The binder covered a patch of the target made up of one face of a helix, the exposed edge of the strand that follows it, and the loop beyond. The target was a peptidase M15C domain-containing protein from Candidatus Levybacteria bacterium RBG_16_35_11, and the binder was a 77-residue minibinder. All structures and binding effects described here were predicted, and none was measured.

Target sequence: MRLGEKQELFAQLYAEHIIWLHTCGYEVRLGDVFAREGHREGSNHYIKLAGDINLFKNGEYITTTMGHRESGEKWESRHELCRWGGNWDKDDHPGEPGEDDGNHYSLLHNGRM

Starting binder sequence: GKYGRMLFETEQDADNFKALMEAAAALVKKKDRKKYEKAKKKVEKEIEAAKKTGDYESKELADAGTEFLDVMRKMMQ

Predicted structure:
Amino acid sequence: MRLGEKQELFAQLYAEHIIWLHTCGYEVRLGDVFAREGHREGSNHYIKLAGDINLFKNGEYITTTMGHRESGEKWESRHELCRWGGNWDKDDHPGEPGEDDGNHYSLLHNGRM
Amino acid sequence: GKYGRMLFETEQDADNFKALMEAAAALVKKKDRKKYEKAKKKVEKEIEAAKKTGDYESKELADAGTEFLDVMRKMMQ
């Protein structure tokens, strides 16, 4: 799949995902979709293949990777290229709360997530 | 809160929501286009108002954003 096709796919899946999160009772605040800095070198945020999702529930900001688990697992299920920052290897052992990219949602591109 | 006030706090949040609405266009069938455009324009109007006042935490903007998501949810059922 070409980069431009992945960018179109990402936009559609991201929009679907945000709408789905709304139906699940989350409040969402969109994070860095078009970032120019603040991420690792070669980050998929810089090529429109990643977006952060800030989740709230009952007015409280979800600060943990485990609090993102429902969202992250759903994202991983949407497409074989989908990657969630709380489970980079997709082995169902998400990282510790507050210590990784639990709010990071992306497509795999050339070995980058 | 349970009012959708978490959708917006800053101008950046509004810009991100506009990007979301543009991305959502690909999910809209021809029969639903008018509903999508109406909901989108309502959000855009409230964002414009917020830019003039500097206040992105208004109930009106939060309600418009929530309405857009509800319209999209119904289209995708």

The target's helix presented side chains from A11 to T23, its strand ran through E27, V28 and R29, and its loop held V33 and F34. The binder faced this patch with its first and third helices and a short strand near its N-terminus. Every mutation was made in the binder, and each mutant was compared with the parent, meaning the best design up to that point.

## Mutant 1: Q12->E

Compared with the parent, Q12->E produced looser predicted binding. Q12, in the binder's first helix, had made no lasting contact with the target. The glutamate put a negative charge near target D32, so repulsion was a likely cause. Binder R5 gained contact with target E27, but backbone hydrogen bonds from binder G4 to target E27 and from binder N16 to target G31 disappeared.

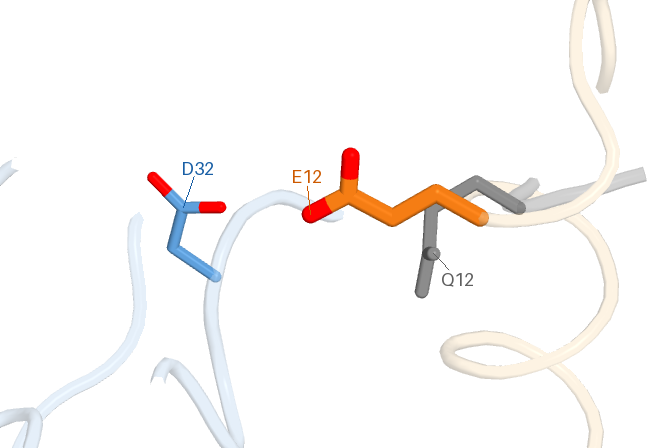
Close-up of Q12->E near target D32, with the old side chain in gray, the new one in orange and the target's residue in blue. Dashes in these pictures mark polar contacts in a single prediction; only those that persist from model to model count as bonds in the text.

## Mutant 2: G4->A and L69->I

Of the parent and the mutant carrying G4->A and L69->I, the parent was the better predicted binder. In the binder's N-terminal loop, G4 had hydrogen-bonded to target E27, whereas A4 lay against target H22 and bonded to its backbone. In the third helix, I69 kept the leucine's contact with H22 and added target I19. The binder's strand also shifted, with M6 leaving target E27, R29 and F56 for V28 and L30. The new contacts apparently did not repay the old, though neither mutation could be blamed alone.

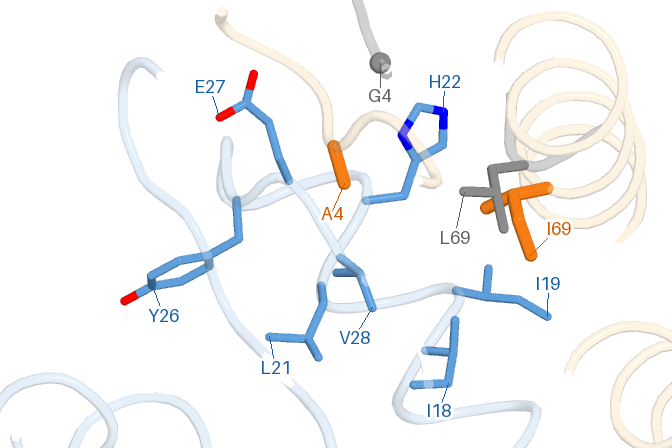
Close-up of L69->I and G4->A with target I18, I19, L21, H22, Y26, E27 and V28.

## Mutant 3: L20->D

Introduced into this binder, L20->D was a large setback for predicted binding. L20 had reached from the first helix into a hydrophobic patch formed by target A15, I18 and L30. The mutant could not be placed reliably on the target. Burying a short, charged side chain among nonpolar groups would be costly, and would also give up the leucine's packing.

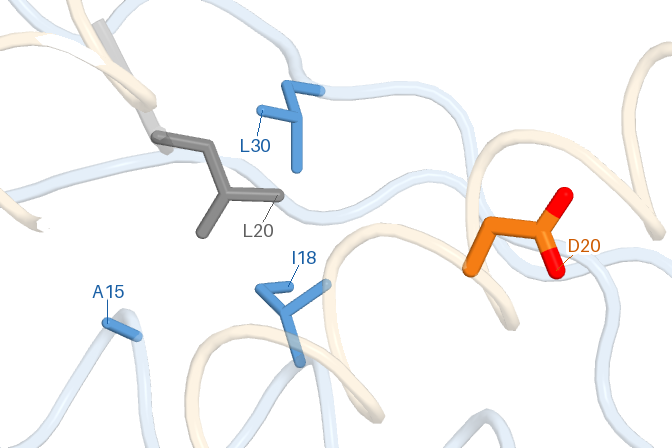
Close-up of L20->D, with the mutant laid onto the parent's pose, beside target A15, I18 and L30.

## Mutant 4: D70->S

As far as predicted binding went, D70->S was strongly detrimental. D70, in the third helix, had formed a hydrogen bond with target H22, and with serine there the binding mode became uncertain. Serine can hydrogen-bond too, but it is shorter and uncharged, so the histidine probably favored the reach or charge of the carboxylate.

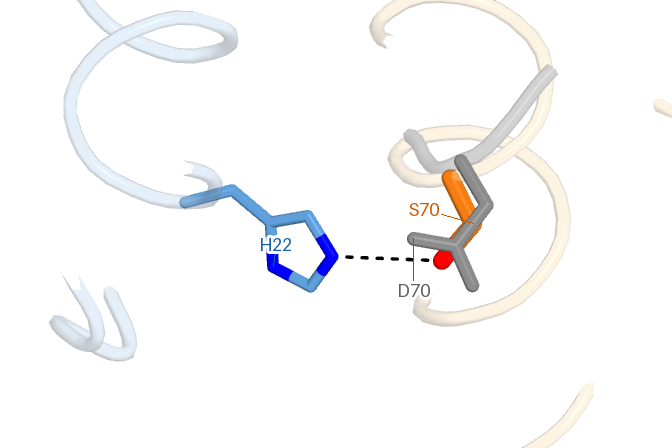
Close-up of D70->S with target H22.

## Mutant 5: M76->I

In the model, M76->I appeared to leave the binder much worse at binding the target. M76, at the end of the third helix, had rested against target E16 and I19. No dependable complex emerged for the mutant. Isoleucine is also hydrophobic, which suggested that shape mattered: a side chain branched next to the backbone may not reach where a long, flexible methionine does.

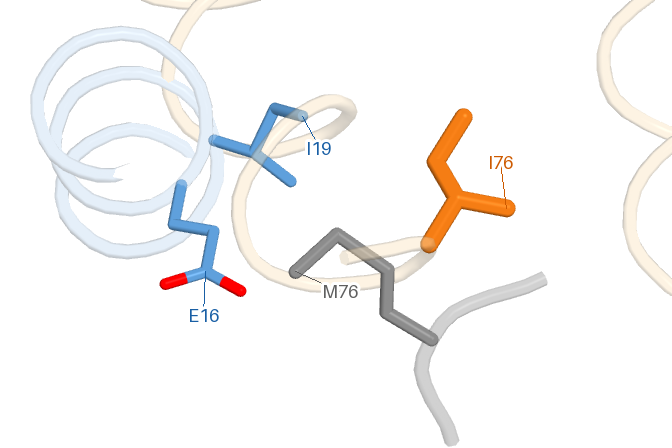
Close-up of M76->I, with the mutant laid onto the parent's pose, beside target E16 and I19.

## Mutant 6: R5->G and N16->V

Together, R5->G and N16->V produced far looser predicted binding than the parent's. R5, in the binder's strand, had only grazed target E27 and R29. N16, in the first helix, had lain against target L30 and hydrogen-bonded to the backbone of L30 and G31. The mutant had no well-defined placement. A valine side chain cannot make those bonds, and glycine tends to loosen a strand, so either change could have been responsible.

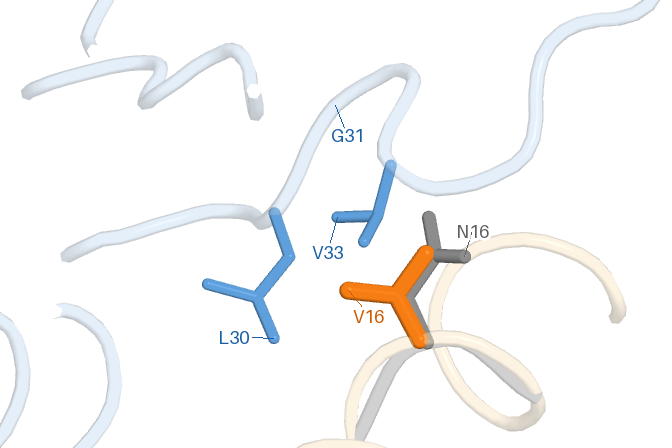
Close-up of N16->V, with the mutant laid onto the parent's pose, beside target L30, G31 and V33.

## Mutant 7: L20->A and A24->E

Between the parent and the mutant with L20->A and A24->E, the predictions favored the parent by a wide margin. Binder L20 had filled the patch at target A15, I18 and L30, while A24, a helical turn away, had just brushed A15. The mutant's position on the target was unresolved. Alanine would leave the patch underfilled and glutamate would bring charge to its rim, but the two effects were not separated.

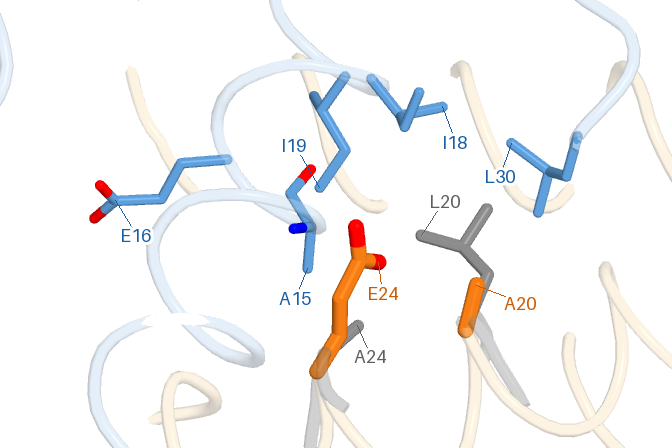
Close-up of L20->A and A24->E, with the mutant laid onto the parent's pose, beside target A15, E16, I18, I19 and L30.

## Mutant 8: A19->I and M75->I

Introduced together, A19->I and M75->I were an improvement for predicted binding. In the binder's first helix, A19 had touched target F34, and the isoleucine now leaned on neighboring V33. A larger hydrophobic side chain plausibly covered this nonpolar loop better. Position 75, in the third helix, had no persistent target contact before or after, but an indirect contribution could not be excluded. This mutant became the parent, and both mutations were carried forward.

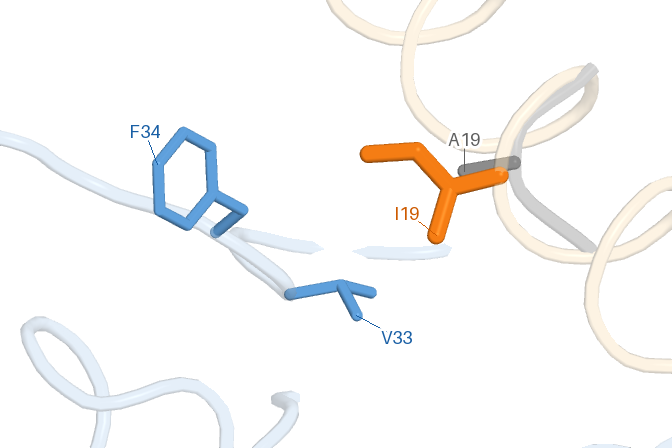
Close-up of A19->I with target V33 and F34.

## Mutant 9: R5->N and L27->Q

For predicted binding, the pairing of R5->N and L27->Q was strongly detrimental. Binder position 5 skimmed target E27 with either side chain. Binder L27, in the first helix, had packed against target Q12, A15 and E16. The glutamine kept E16 and hydrogen-bonded to the backbone of Q12 but lost A15, and binder I19 came away from target V33. Trading nonpolar packing for a polar bond may have been the cost, although L27->Q was not tested alone.

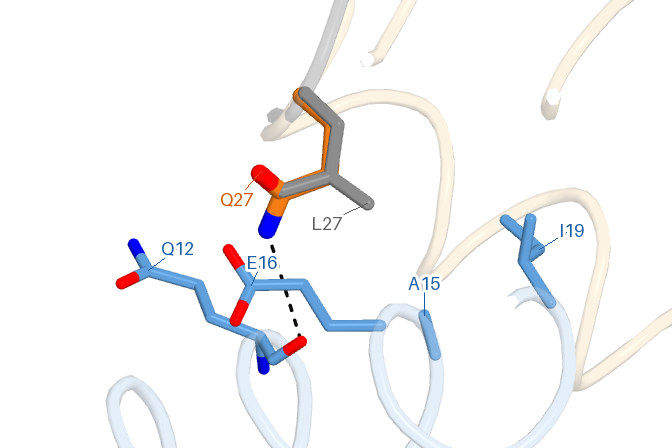
Close-up of L27->Q with target Q12, A15, E16 and I19.

## Mutant 10: A24->D

In the model, A24->D appeared to leave the binder far worse at binding the target. Binder A24 had made only glancing contact with target A15, yet the mutant found no convincing placement. As with the earlier glutamate here, an acid may have been poorly tolerated so close to the target's hydrophobic helix face. Aspartate is also a poorer helix former than alanine.

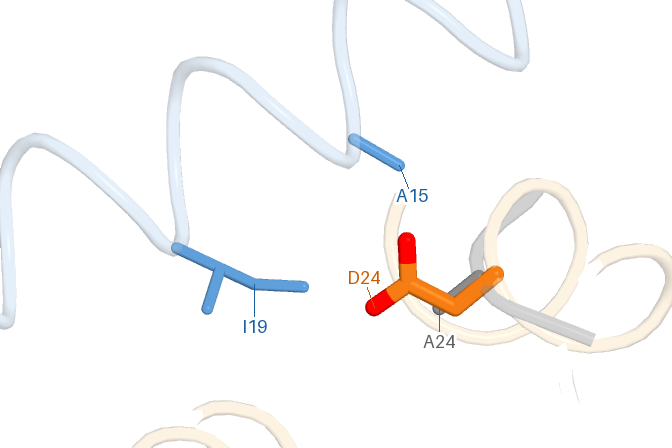
Close-up of A24->D, with the mutant laid onto the parent's pose, beside target A15 and I19.

## Mutant 11: F8->W and F17->R

Relative to the parent, F8->W with F17->R produced much looser predicted binding. F8, in the loop after the binder's strand, had lightly touched target R29, and F17, in the first helix, had lightly touched target L30. The mutant could not be docked with any certainty. Such faint contacts did not explain the loss; the phenylalanines may have supported the binder's own fold.

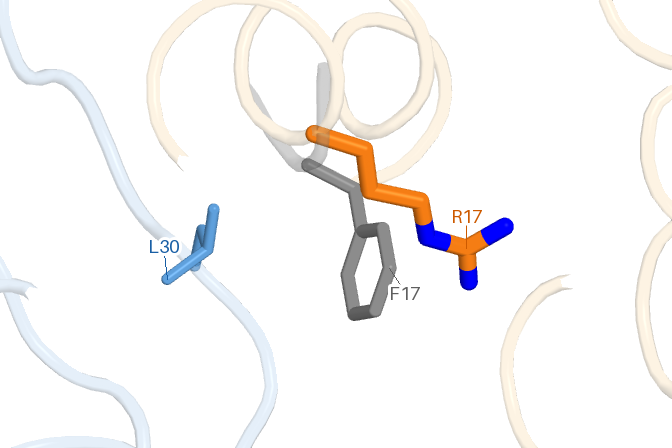
Close-up of F17->R with target L30.

## Mutant 12: E9->L

Of the parent and the E9->L mutant, the parent was predicted to be much the better binder. E9, in the loop before the binder's first helix, had formed a salt bridge with target R29. With leucine, the arrangement of the complex was left in doubt. The arginine probably needed this acidic partner, even with binder D13 also available to it.

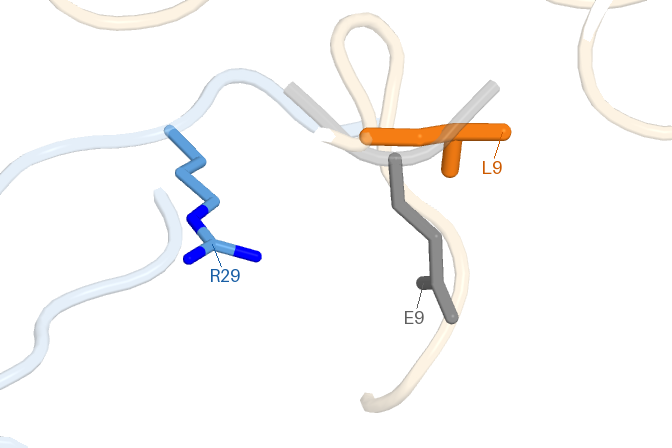
Close-up of E9->L with target R29.

## Mutant 13: K2->P

Introduced into this binder, K2->P was an improvement for predicted binding. K2, in the N-terminal loop, had no stable target contact, and the proline only brushed target T23 and G25. The larger changes were next door: binder Y3 settled against target H22 and T23, and binder G4 formed a backbone hydrogen bond with H22. In exchange, binder M6 let go of target R29 and F56, and binder N16 lost its bond to target L30. Proline restricts the backbone and may have held the loop in a shape suited to the end of the target's helix. This mutant became the parent.

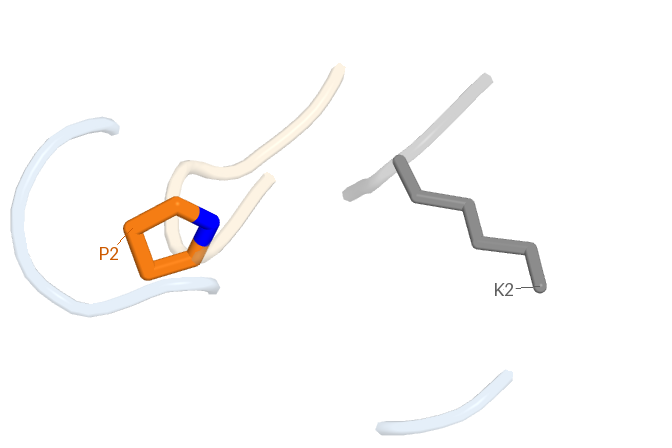
Close-up of K2->P, with the old binder laid onto the new pose and no target residue near enough to be drawn.

## Mutant 14: R5->A and L7->Q

As far as predicted binding went, R5->A with L7->Q was highly detrimental. In the parent, the binder's strand paired with the target, R5 bonding to the backbone of Y26 and V28, and L7 to that of V28. L7 also lay across target E27 and F56. The mutant kept the V28 bonds and the F56 contact but lost Y26 and E27, and binder Y3 and G4 lost their packing and backbone pairing at the target's helix end. One or both changes seemed to have loosened the whole N-terminal segment.

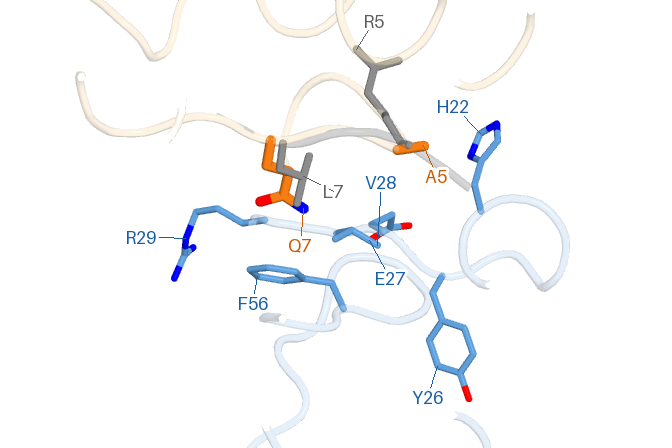
Close-up of L7->Q and R5->A with target H22, Y26, E27, V28, R29 and F56.

## Mutant 15: M72->Y and R73->K

In the model, M72->Y and R73->K appeared to leave the binder much worse at binding the target. Both sat in the third helix. Y72 touched target I19 as the methionine had, and K73 added I19 to the arginine's contact with target T23. Elsewhere, packing was lost between binder E9 and target R29, binder L27 and target A15, and binder M76 and target E16. The rigid ring may have nudged the helices out of place, though the lysine could also have contributed.

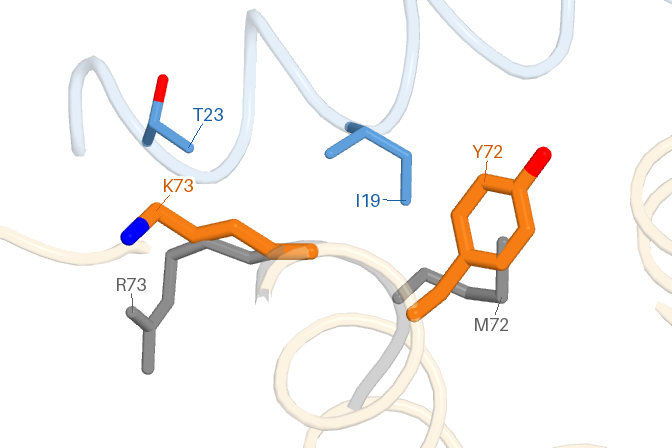
Close-up of R73->K and M72->Y with target I19 and T23.

## Mutant 16: L69->Y

Compared with the parent, L69->Y produced far looser predicted binding. Binder L69 had nestled against target I18 and H22, and the tyrosine reached target I19 as well. However, binder Y3 lost target H22 and T23, and binder G4 lost its backbone pairing with H22, while binder M6 returned to target E27, R29 and F56. The larger ring probably crowded the N-terminal loop away from H22, undoing the arrangement seen after K2->P.

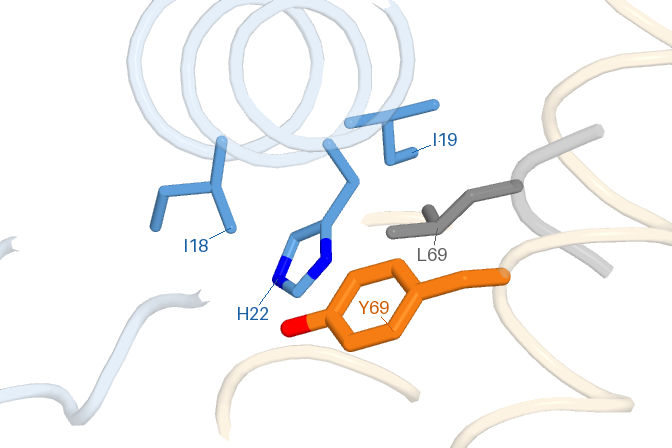
Close-up of L69->Y with target I18, I19 and H22.

## Mutant 17: G4->D and E9->P

Between the parent and the mutant with G4->D and E9->P, the parent was by far the better predicted binder. Binder G4 had hydrogen-bonded to target H22, whereas D4 held no lasting contact. P9 still touched target R29 but could not form the glutamate's salt bridge. Binder Y3 also left target T23, and binder R5 lost its pairing with target Y26 and V28. The missing salt bridge echoed E9->L, but the loss of glycine's small size and flexibility may have mattered too.

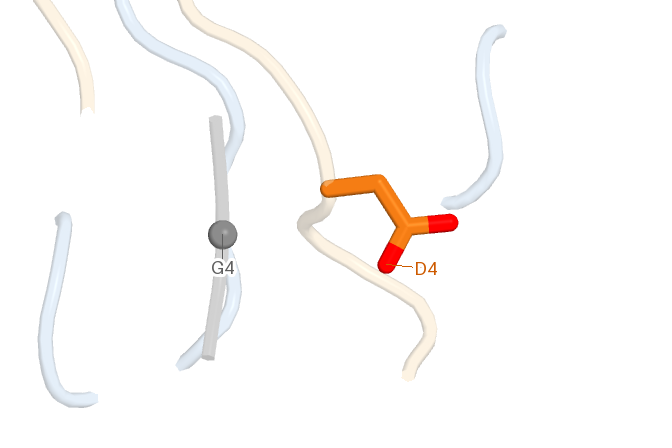
Close-up of G4->D, with the old binder laid onto the new pose and no target residue near enough to be drawn.

## Mutant 18: G4->Y and L20->Y

Introduced together, G4->Y and L20->Y were a large setback for predicted binding. Binder G4 had bonded to target H22, and binder L20 had sat among target Y14, A15, I18 and L30. No trustworthy complex was obtained. Tyrosine may have been too bulky at either site, and the pair could not show which.

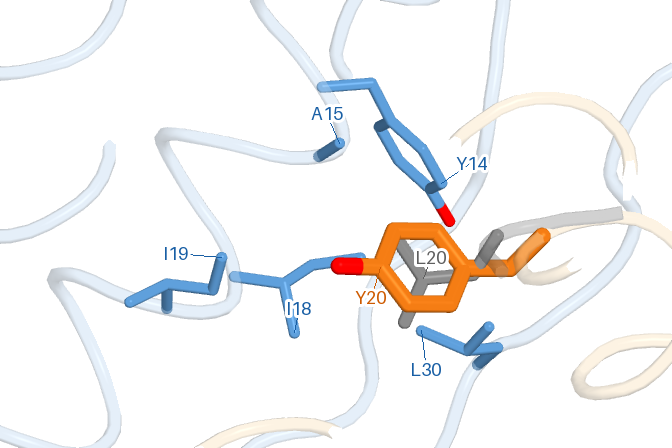
Close-up of L20->Y with target Y14, A15, I18, I19 and L30.

## The best design

The best design was mutant 13, which carried K2->P, A19->I and M75->I. It was predicted to bind far better than the starting design, with a confidently modelled interface.

Final binder sequence: GPYGRMLFETEQDADNFKILMEAAAALVKKKDRKKYEKAKKKVEKEIEAAKKTGDYESKELADAGTEFLDVMRKIMQ

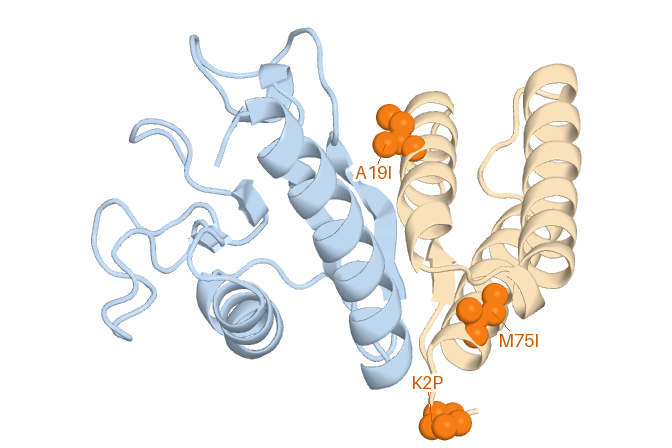
The whole final complex, with the target in pale blue, the binder in pale orange and the side chains that differ from the start as orange spheres.

## What the predictions favored

Against the target's helix, the predictions favored aliphatic side chains of the right size. Binder L20 filled the patch at target Y14, A15, I18 and L30, flanked by binder A23 on target A11 and binder L27 on target Q12, A15 and E16. From the third helix, L69 covered target I18 and H22, M72 and M76 covered target I19, and R73 lay on target T23. At the target's loop, binder I19 suited the nonpolar surface and rested on F34 in the final model.

The favored polar contacts were specific: acids at binder 9 and 13 for target R29, aspartate at 70 for target H22, and asparagine at 16 for the backbone of target G31. Proline at binder 2, with Y3 and G4 retained, went with a loop seated on target H22 and T23. Next to it, binder R5 and L7 paired with the backbone of the target's strand.

Single mutations argued against acids at binder 12, 20 and 24, leucine at 9, tyrosine at 69, serine at 70 and isoleucine at 76. Replacing binder G4, R5, L7, F8, N16, F17, L27, M72 or R73 was also disfavored, though only ever in pairs. An added contact did not by itself improve predicted binding, and several mutants gained one while losing others elsewhere in the interface.